A protein surface that mixes greasy side chains, exposed backbone and positive charges poses an awkward chemical problem. A binder has to cover the nonpolar patches while compensating any polar group it takes away from water. The site here, on Probable N-acetyltransferase 14, is such a surface, and the binder is a 67-residue miniprotein. All the structures and binding outcomes below are computed predictions, and none comes from an experiment.

The target sequence is: MPLREIDYGTKDYQQMLDLRYQVLRKPLGLEFTSEELDRGKKDILLGCFDDDELQGCCMLTDKGNGVAKLRQMAVRNGLQGTGIGRMLMIFAETVARDKGFKKLIMHARKSAVGFYEKLGYKIEGDEFLELTIPHYVMEKDL

The starting binder is: MEELKKRFKKALEKIIEMVPPDDKPLKELMKRILEREMKKLGDNKEEIIAKMNWLAAVFFNLMFYPS

Each round makes one swap in the reference, meaning the best binder so far.

Does the Leu62→Arg variant lose predicted affinity for the target? No, it is about preserved, and the reference stays. On the binder's third helix, either residue hydrogen-bonds through its backbone to target Arg109. Arginine adds packing against target Leu28 but brings its positive charge close to Arg109, so benefit and cost may cancel.

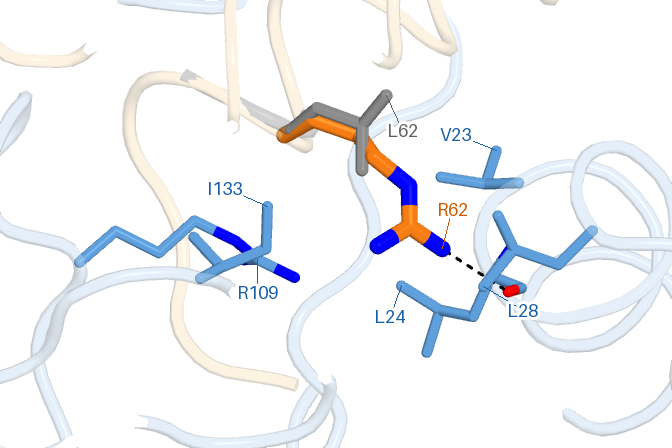
Leu62→Arg, with the old side chain in gray, the new one in orange, and target residues including Leu28 and Arg109 in blue. These views use one predicted model apiece and draw its polar contacts as dashes; some don't hold up in repeat predictions, and the text doesn't count them.

Would Ala56→Ser be expected to raise or lower binding? Raise it, most likely, and this variant becomes the reference. Alanine, also on the third helix, has no consistent partner, while serine just grazes target Gly78 and Leu79. Binder Ala57 gains contact with target Asn77, though binder Tyr65 loses a hydrogen bond to target Thr82. The helix may settle better against this loop.

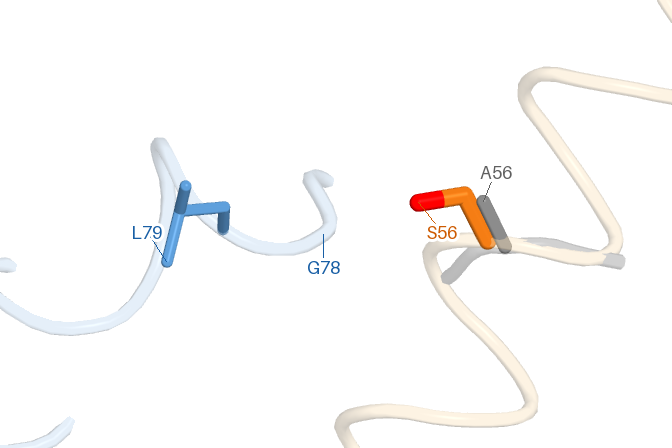
Ala56→Ser beside target Gly78 and Leu79.

Is Asn61→Tyr a predicted gain, loss or neutral change? A loss. This third-helix asparagine touches target Val23 and Val75 and hydrogen-bonds to the Val75 backbone. Tyrosine keeps Val23 and reaches target Leu24 and Arg109, but lets go of Val75. Its new hydrogen bond to Arg109 is apparently a poor substitute.

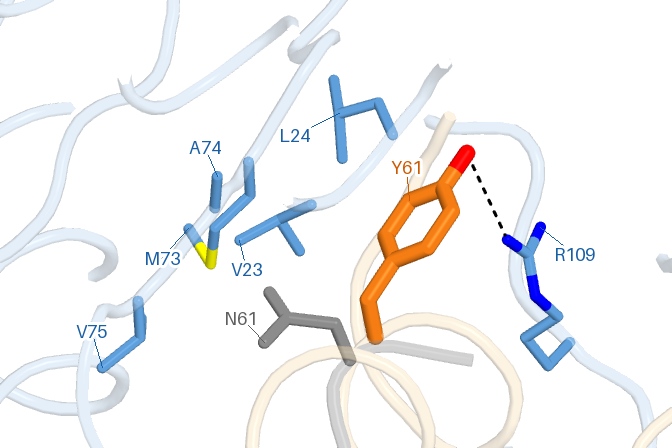
Asn61→Tyr among target Val23, Leu24, Val75 and Arg109.

True or false: the Phe60→Met variant is predicted to bind less tightly than the reference? False; it binds more tightly in the model and is carried forward. Both side chains reach from the third helix to target Gly78 and Leu79. The additions come elsewhere: binder Met18 meets target Leu79, binder Val58 meets target Val23, and the backbone of binder Asn61 bonds to target Arg109. Replacing the rigid ring may let these neighbours approach.

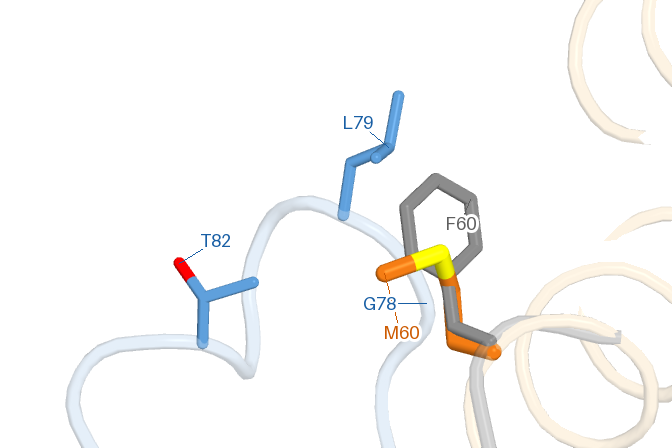
Phe60→Met with target Gly78, Leu79 and Thr82.

Does Phe64→Ile cost the binder affinity? Yes, predicted affinity falls. At the end of the third helix, isoleucine keeps the backbone hydrogen bond to target Tyr116 and adds contact with target Phe115. However, binder Val58 and Asn61 lose their newly acquired contacts, and binder Ser67 loses a backbone bond to target His107. The branched side chain may unsettle the surrounding fit.

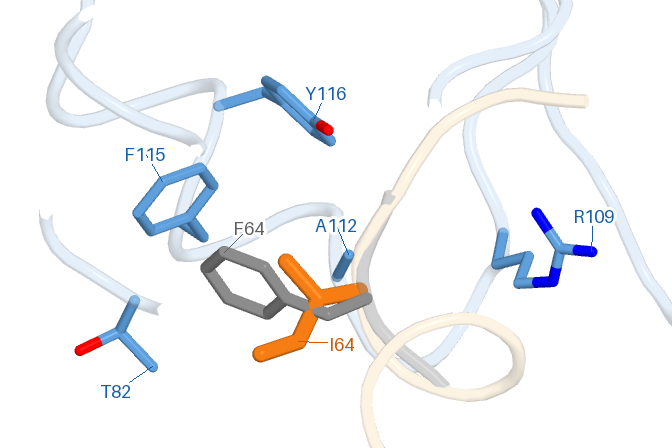
Phe64→Ile near target Phe115 and Tyr116.

Relative to the reference, should Met60→His raise or lower modelled binding? Raise it, most likely, so histidine joins Ser56 in the new reference. It retains methionine's contacts with target Gly78 and Leu79, extends to Val75, Gly81 and Thr82, and hydrogen-bonds to the backbone of Asn77 and Gly78. Binder Ile15 and Phe64 also close in on target Leu79. Glycine-rich loops leave their backbone accessible, which plausibly suits a compact, polar ring enough to outweigh some lost bonds to target Arg109.

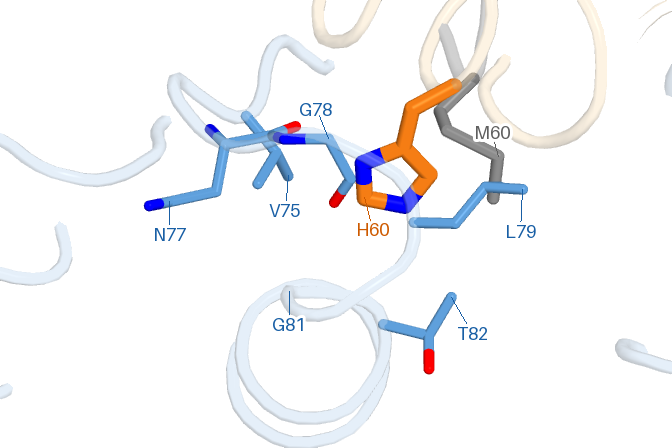
Met60→His with target Val75, Asn77, Gly78, Leu79, Gly81 and Thr82.

Gain, loss or neutral: what is the prediction for Met63→Gln? A large loss. This third-helix position keeps its backbone hydrogen bond to target Ser111, so its own contacts do not explain the drop. The effect may be indirect, since binder Met18 and His60 both part from target Leu79, and His60 loses its bond to target Asn77.

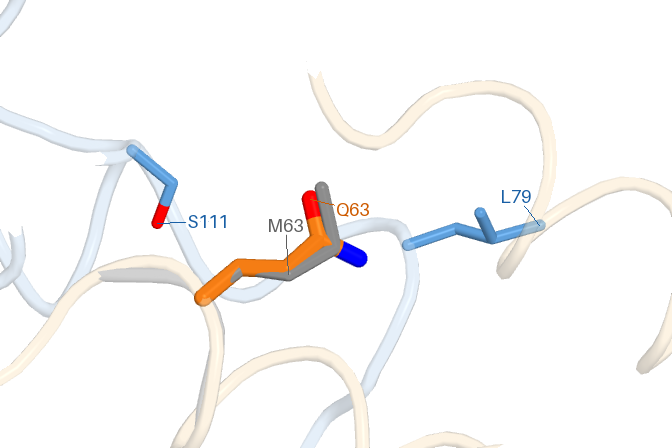
Met63→Gln with target Leu79 and Ser111.

Is it true that Asn61→Trp weakens predicted binding? True, and by a wide margin. In the reference, asparagine nestles against target Val23, Ala74 and Val75. With tryptophan, the binder cannot be placed reliably, so there are no new contacts to interpret. The double ring may simply be too big.

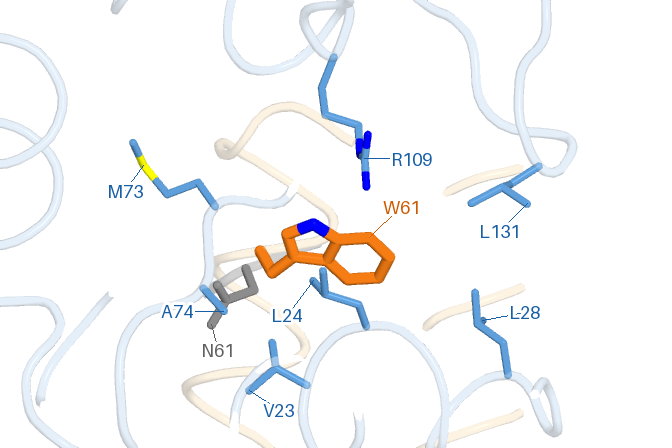
Asn61→Trp amid target Val23, Leu24, Met73, Ala74 and Arg109.

Does the His60→Leu variant lose affinity? Yes, a great deal in the model. Leucine still touches target Gly78 and Leu79, but lacks histidine's wider reach, and its side chain cannot hydrogen-bond to the loop. The salt bridge from binder Asp22 to target Lys110 also disappears. Nonpolar contact alone seems unable to match what histidine offers.

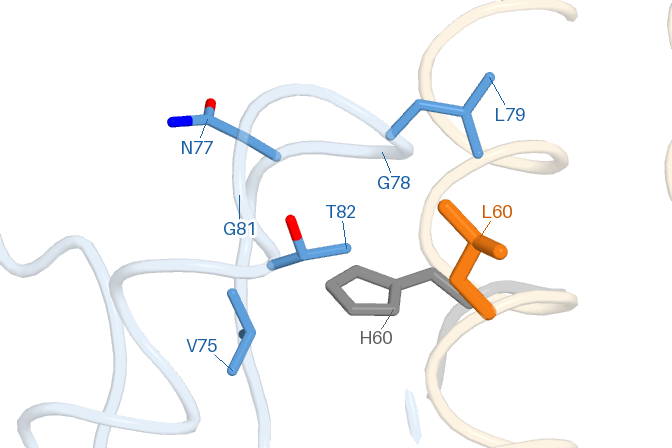
His60→Leu alongside target Asn77, Gly78, Leu79 and Thr82.

Which way would Trp54→Phe be expected to move binding? Down, most likely. From the third helix, tryptophan lies against target Lys26 and Pro27 and hydrogen-bonds to the backbone of Gln22. Phenylalanine merely rests on Gln22. Its smaller ring has no hydrogen-bond donor, and both differences could matter.

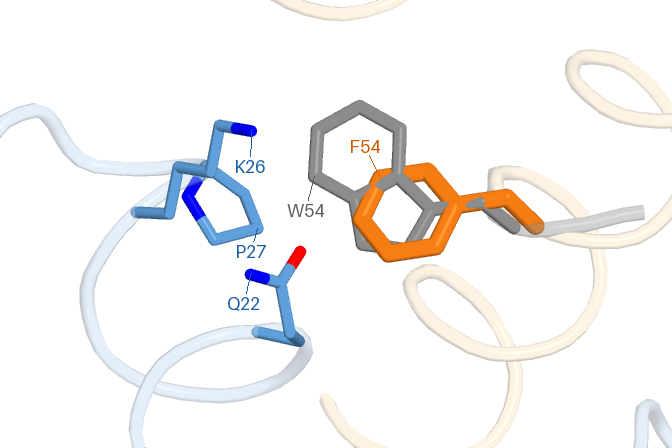
Trp54→Phe with target Gln22, Lys26 and Pro27.

Does Asp23→Tyr count as a gain, a loss or neutral for computed binding? A loss. Aspartate, in the loop before the binder's second helix, touches target Pro134, whereas tyrosine turns to target Lys110 and Ser111. It appears to displace its neighbours: binder Asp22 loses its salt bridge and backbone bond to Lys110, and binder Pro20 leaves Ser111.

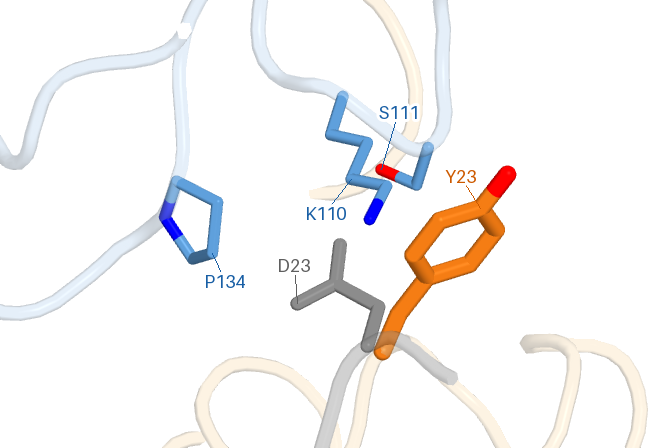
Asp23→Tyr near target Lys110, Ser111 and Pro134.

True or false: Asn61→Arg gives looser predicted binding than the reference? True, much looser. No trustworthy arrangement of the complex emerges. Arginine can donate hydrogen bonds, but it is probably too long to reproduce asparagine's bond to target Val75, and its charge may be unwelcome near target Arg109.

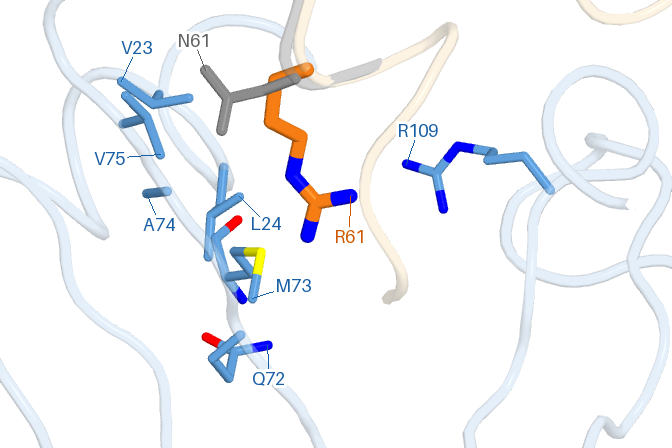
Asn61→Arg among target Val23, Ala74, Val75 and Arg109.

Is affinity lost with Ser67→Glu? No, predicted affinity holds about level, and the reference is unchanged. The binder's terminal serine hydrogen-bonds to target Gln72 and Arg109. Glutamate keeps the backbone pairing with Gln72 and gives up Arg109, while forming a salt bridge with target Arg25 and touching Leu131. Taking charges out of water has a cost, which may help explain the even trade.

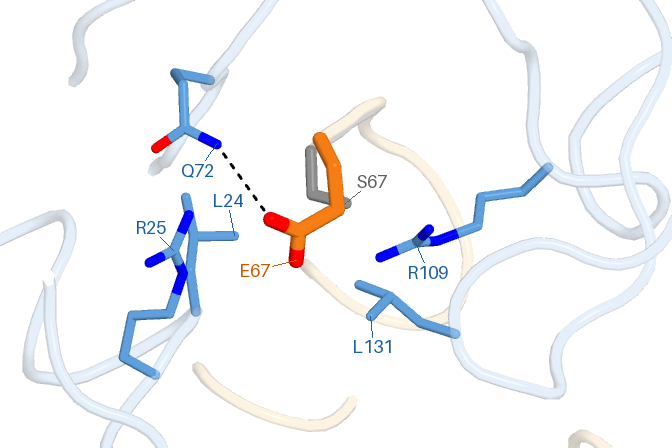
Ser67→Glu with target Arg25, Gln72, Arg109 and Leu131.

Would Ser67→Asn be expected to strengthen or weaken binding? Neither, most likely, so serine stays. Asparagine preserves the backbone pairing with target Gln72 and the hydrogen bond to Arg109, and adds contact with Leu131. All three residues tried here share that pairing, suggesting it matters more than the side chain.

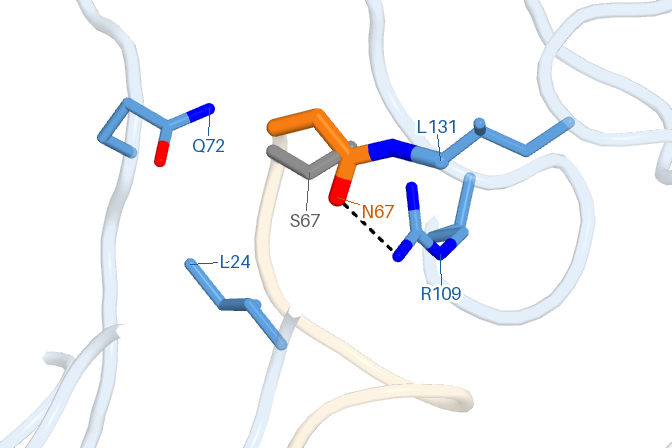
Ser67→Asn with target Gln72, Arg109 and Leu131.

How does Asn61→Phe come out, as a gain, a loss or neutral? A large predicted loss. The model settles on no dependable binding geometry, so the reason is uncertain. Phenylalanine adds bulk and removes the amide that suits the backbone of target Val75.

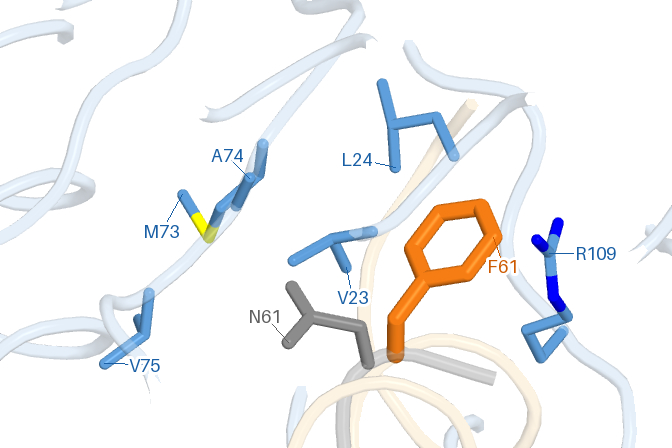
Asn61→Phe near target Val23, Ala74 and Val75.

Is it true that the Tyr65→Leu variant binds less tightly? True, far less tightly by prediction. In the binder's tail, tyrosine spans target Met73, Val75, Gly85 and Phe115. Leucine keeps Met73 and Val75 and picks up Ala74 and a backbone bond to Arg109, but misses Gly85 and Phe115. Binder Ile15 and Met18 also come away from target Leu79. The longer aromatic side chain probably fills this space better.

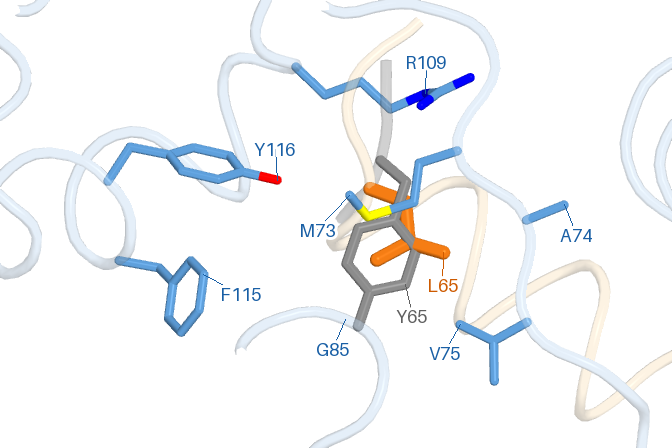
Tyr65→Leu among target Met73, Val75, Gly85 and Phe115.

Does Asn61→Ile reduce modelled affinity? Yes, sharply, and the binder's position becomes too uncertain to read contacts from. Isoleucine is much nearer asparagine's size than the aromatics are, so bulk alone is an unlikely explanation. Its branched shape and inability to replace the hydrogen bond to target Val75 may both count.

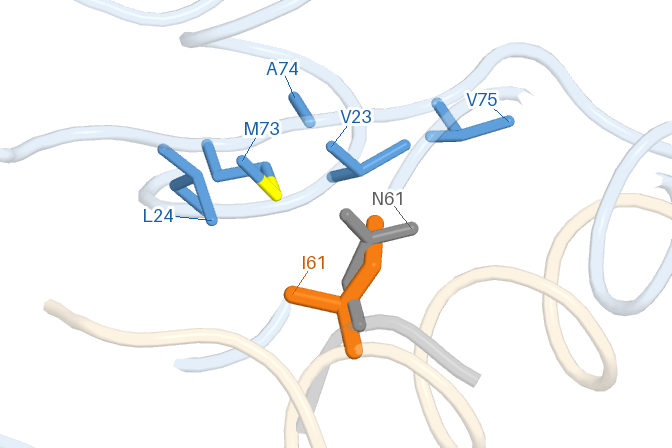
Asn61→Ile with target Val23, Met73, Ala74 and Val75.

Should we expect Leu62→Asp to raise or lower binding? Lower it, most likely by a lot. Leucine's backbone bonds to target Arg109, so a negative charge might look attractive, yet no credible complex results. Aspartate is a poor helix former and costly to bury, which could explain why it fares badly where arginine, with its long aliphatic stem, is tolerated in the starting design.

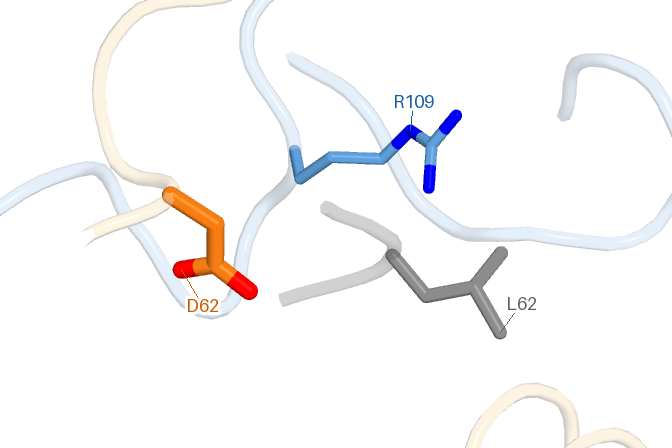
Leu62→Asp, laid onto the earlier design's pose, beside target Arg109.

Is Trp54→Tyr a gain, a loss or neutral in the prediction? A loss. Tyrosine touches target Gln22 and keeps the hydrogen bond to its backbone, but gives up target Lys26 and Pro27. Phenylalanine loses that same packing, which suggests that tryptophan's broad ring matters even when the hydrogen bond survives.

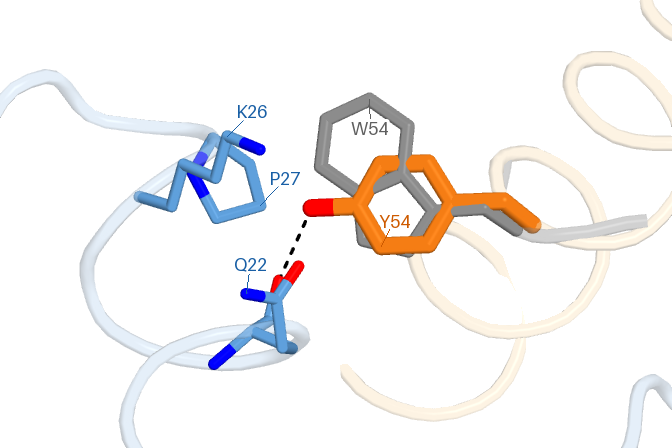
Trp54→Tyr with target Gln22, Lys26 and Pro27.

The best design overall carries Ala56→Ser and Phe60→His, the latter reached by way of methionine. Its predicted binding is far better than the starting binder's, and its interface is modelled with confidence.

Its sequence is: MEELKKRFKKALEKIIEMVPPDDKPLKELMKRILEREMKKLGDNKEEIIAKMNWLSAVFHNLMFYPS

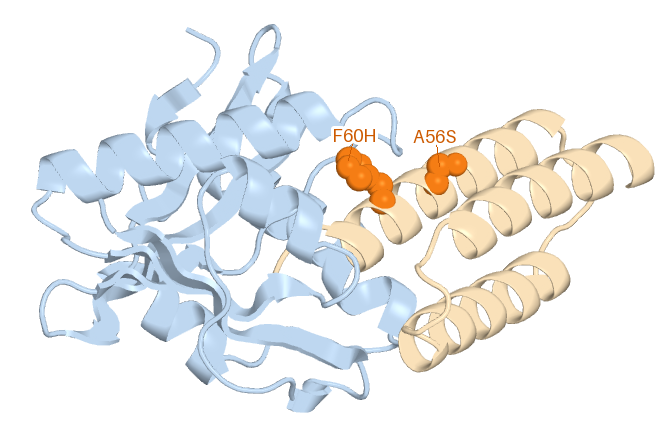
The whole final complex, with the target in pale blue, the binder in pale orange, and side chains that differ from the start as orange spheres.

For this target, the predictions favor a third helix that offers compact polar side chains to exposed backbone. Histidine is the best residue tried at binder position 60, where it both covers and hydrogen-bonds to the loop around target Gly78. Asparagine at 61 bonds to target Val75 and outperforms every aromatic, charged or branched replacement tried. Serine is preferred to alanine at 56.

Around that polar centre, the predictions favor large side chains for packing: binder Trp54 against target Lys26 and Pro27, and binder Phe64 and Tyr65 near target Phe115. They also favor keeping the binder's Met63, along with an Asp23 that leaves Asp22 free to pair with target Lys110. Binder position 67 accepts serine, asparagine or glutamate, and 62 accepts leucine or arginine. The changes they disfavor are aspartate at 62, glutamine at 63, tyrosine at 23, smaller replacements for the aromatics at 54, 64 and 65, and swaps at 60 or 61 that give up hydrogen bonds to the target's backbone.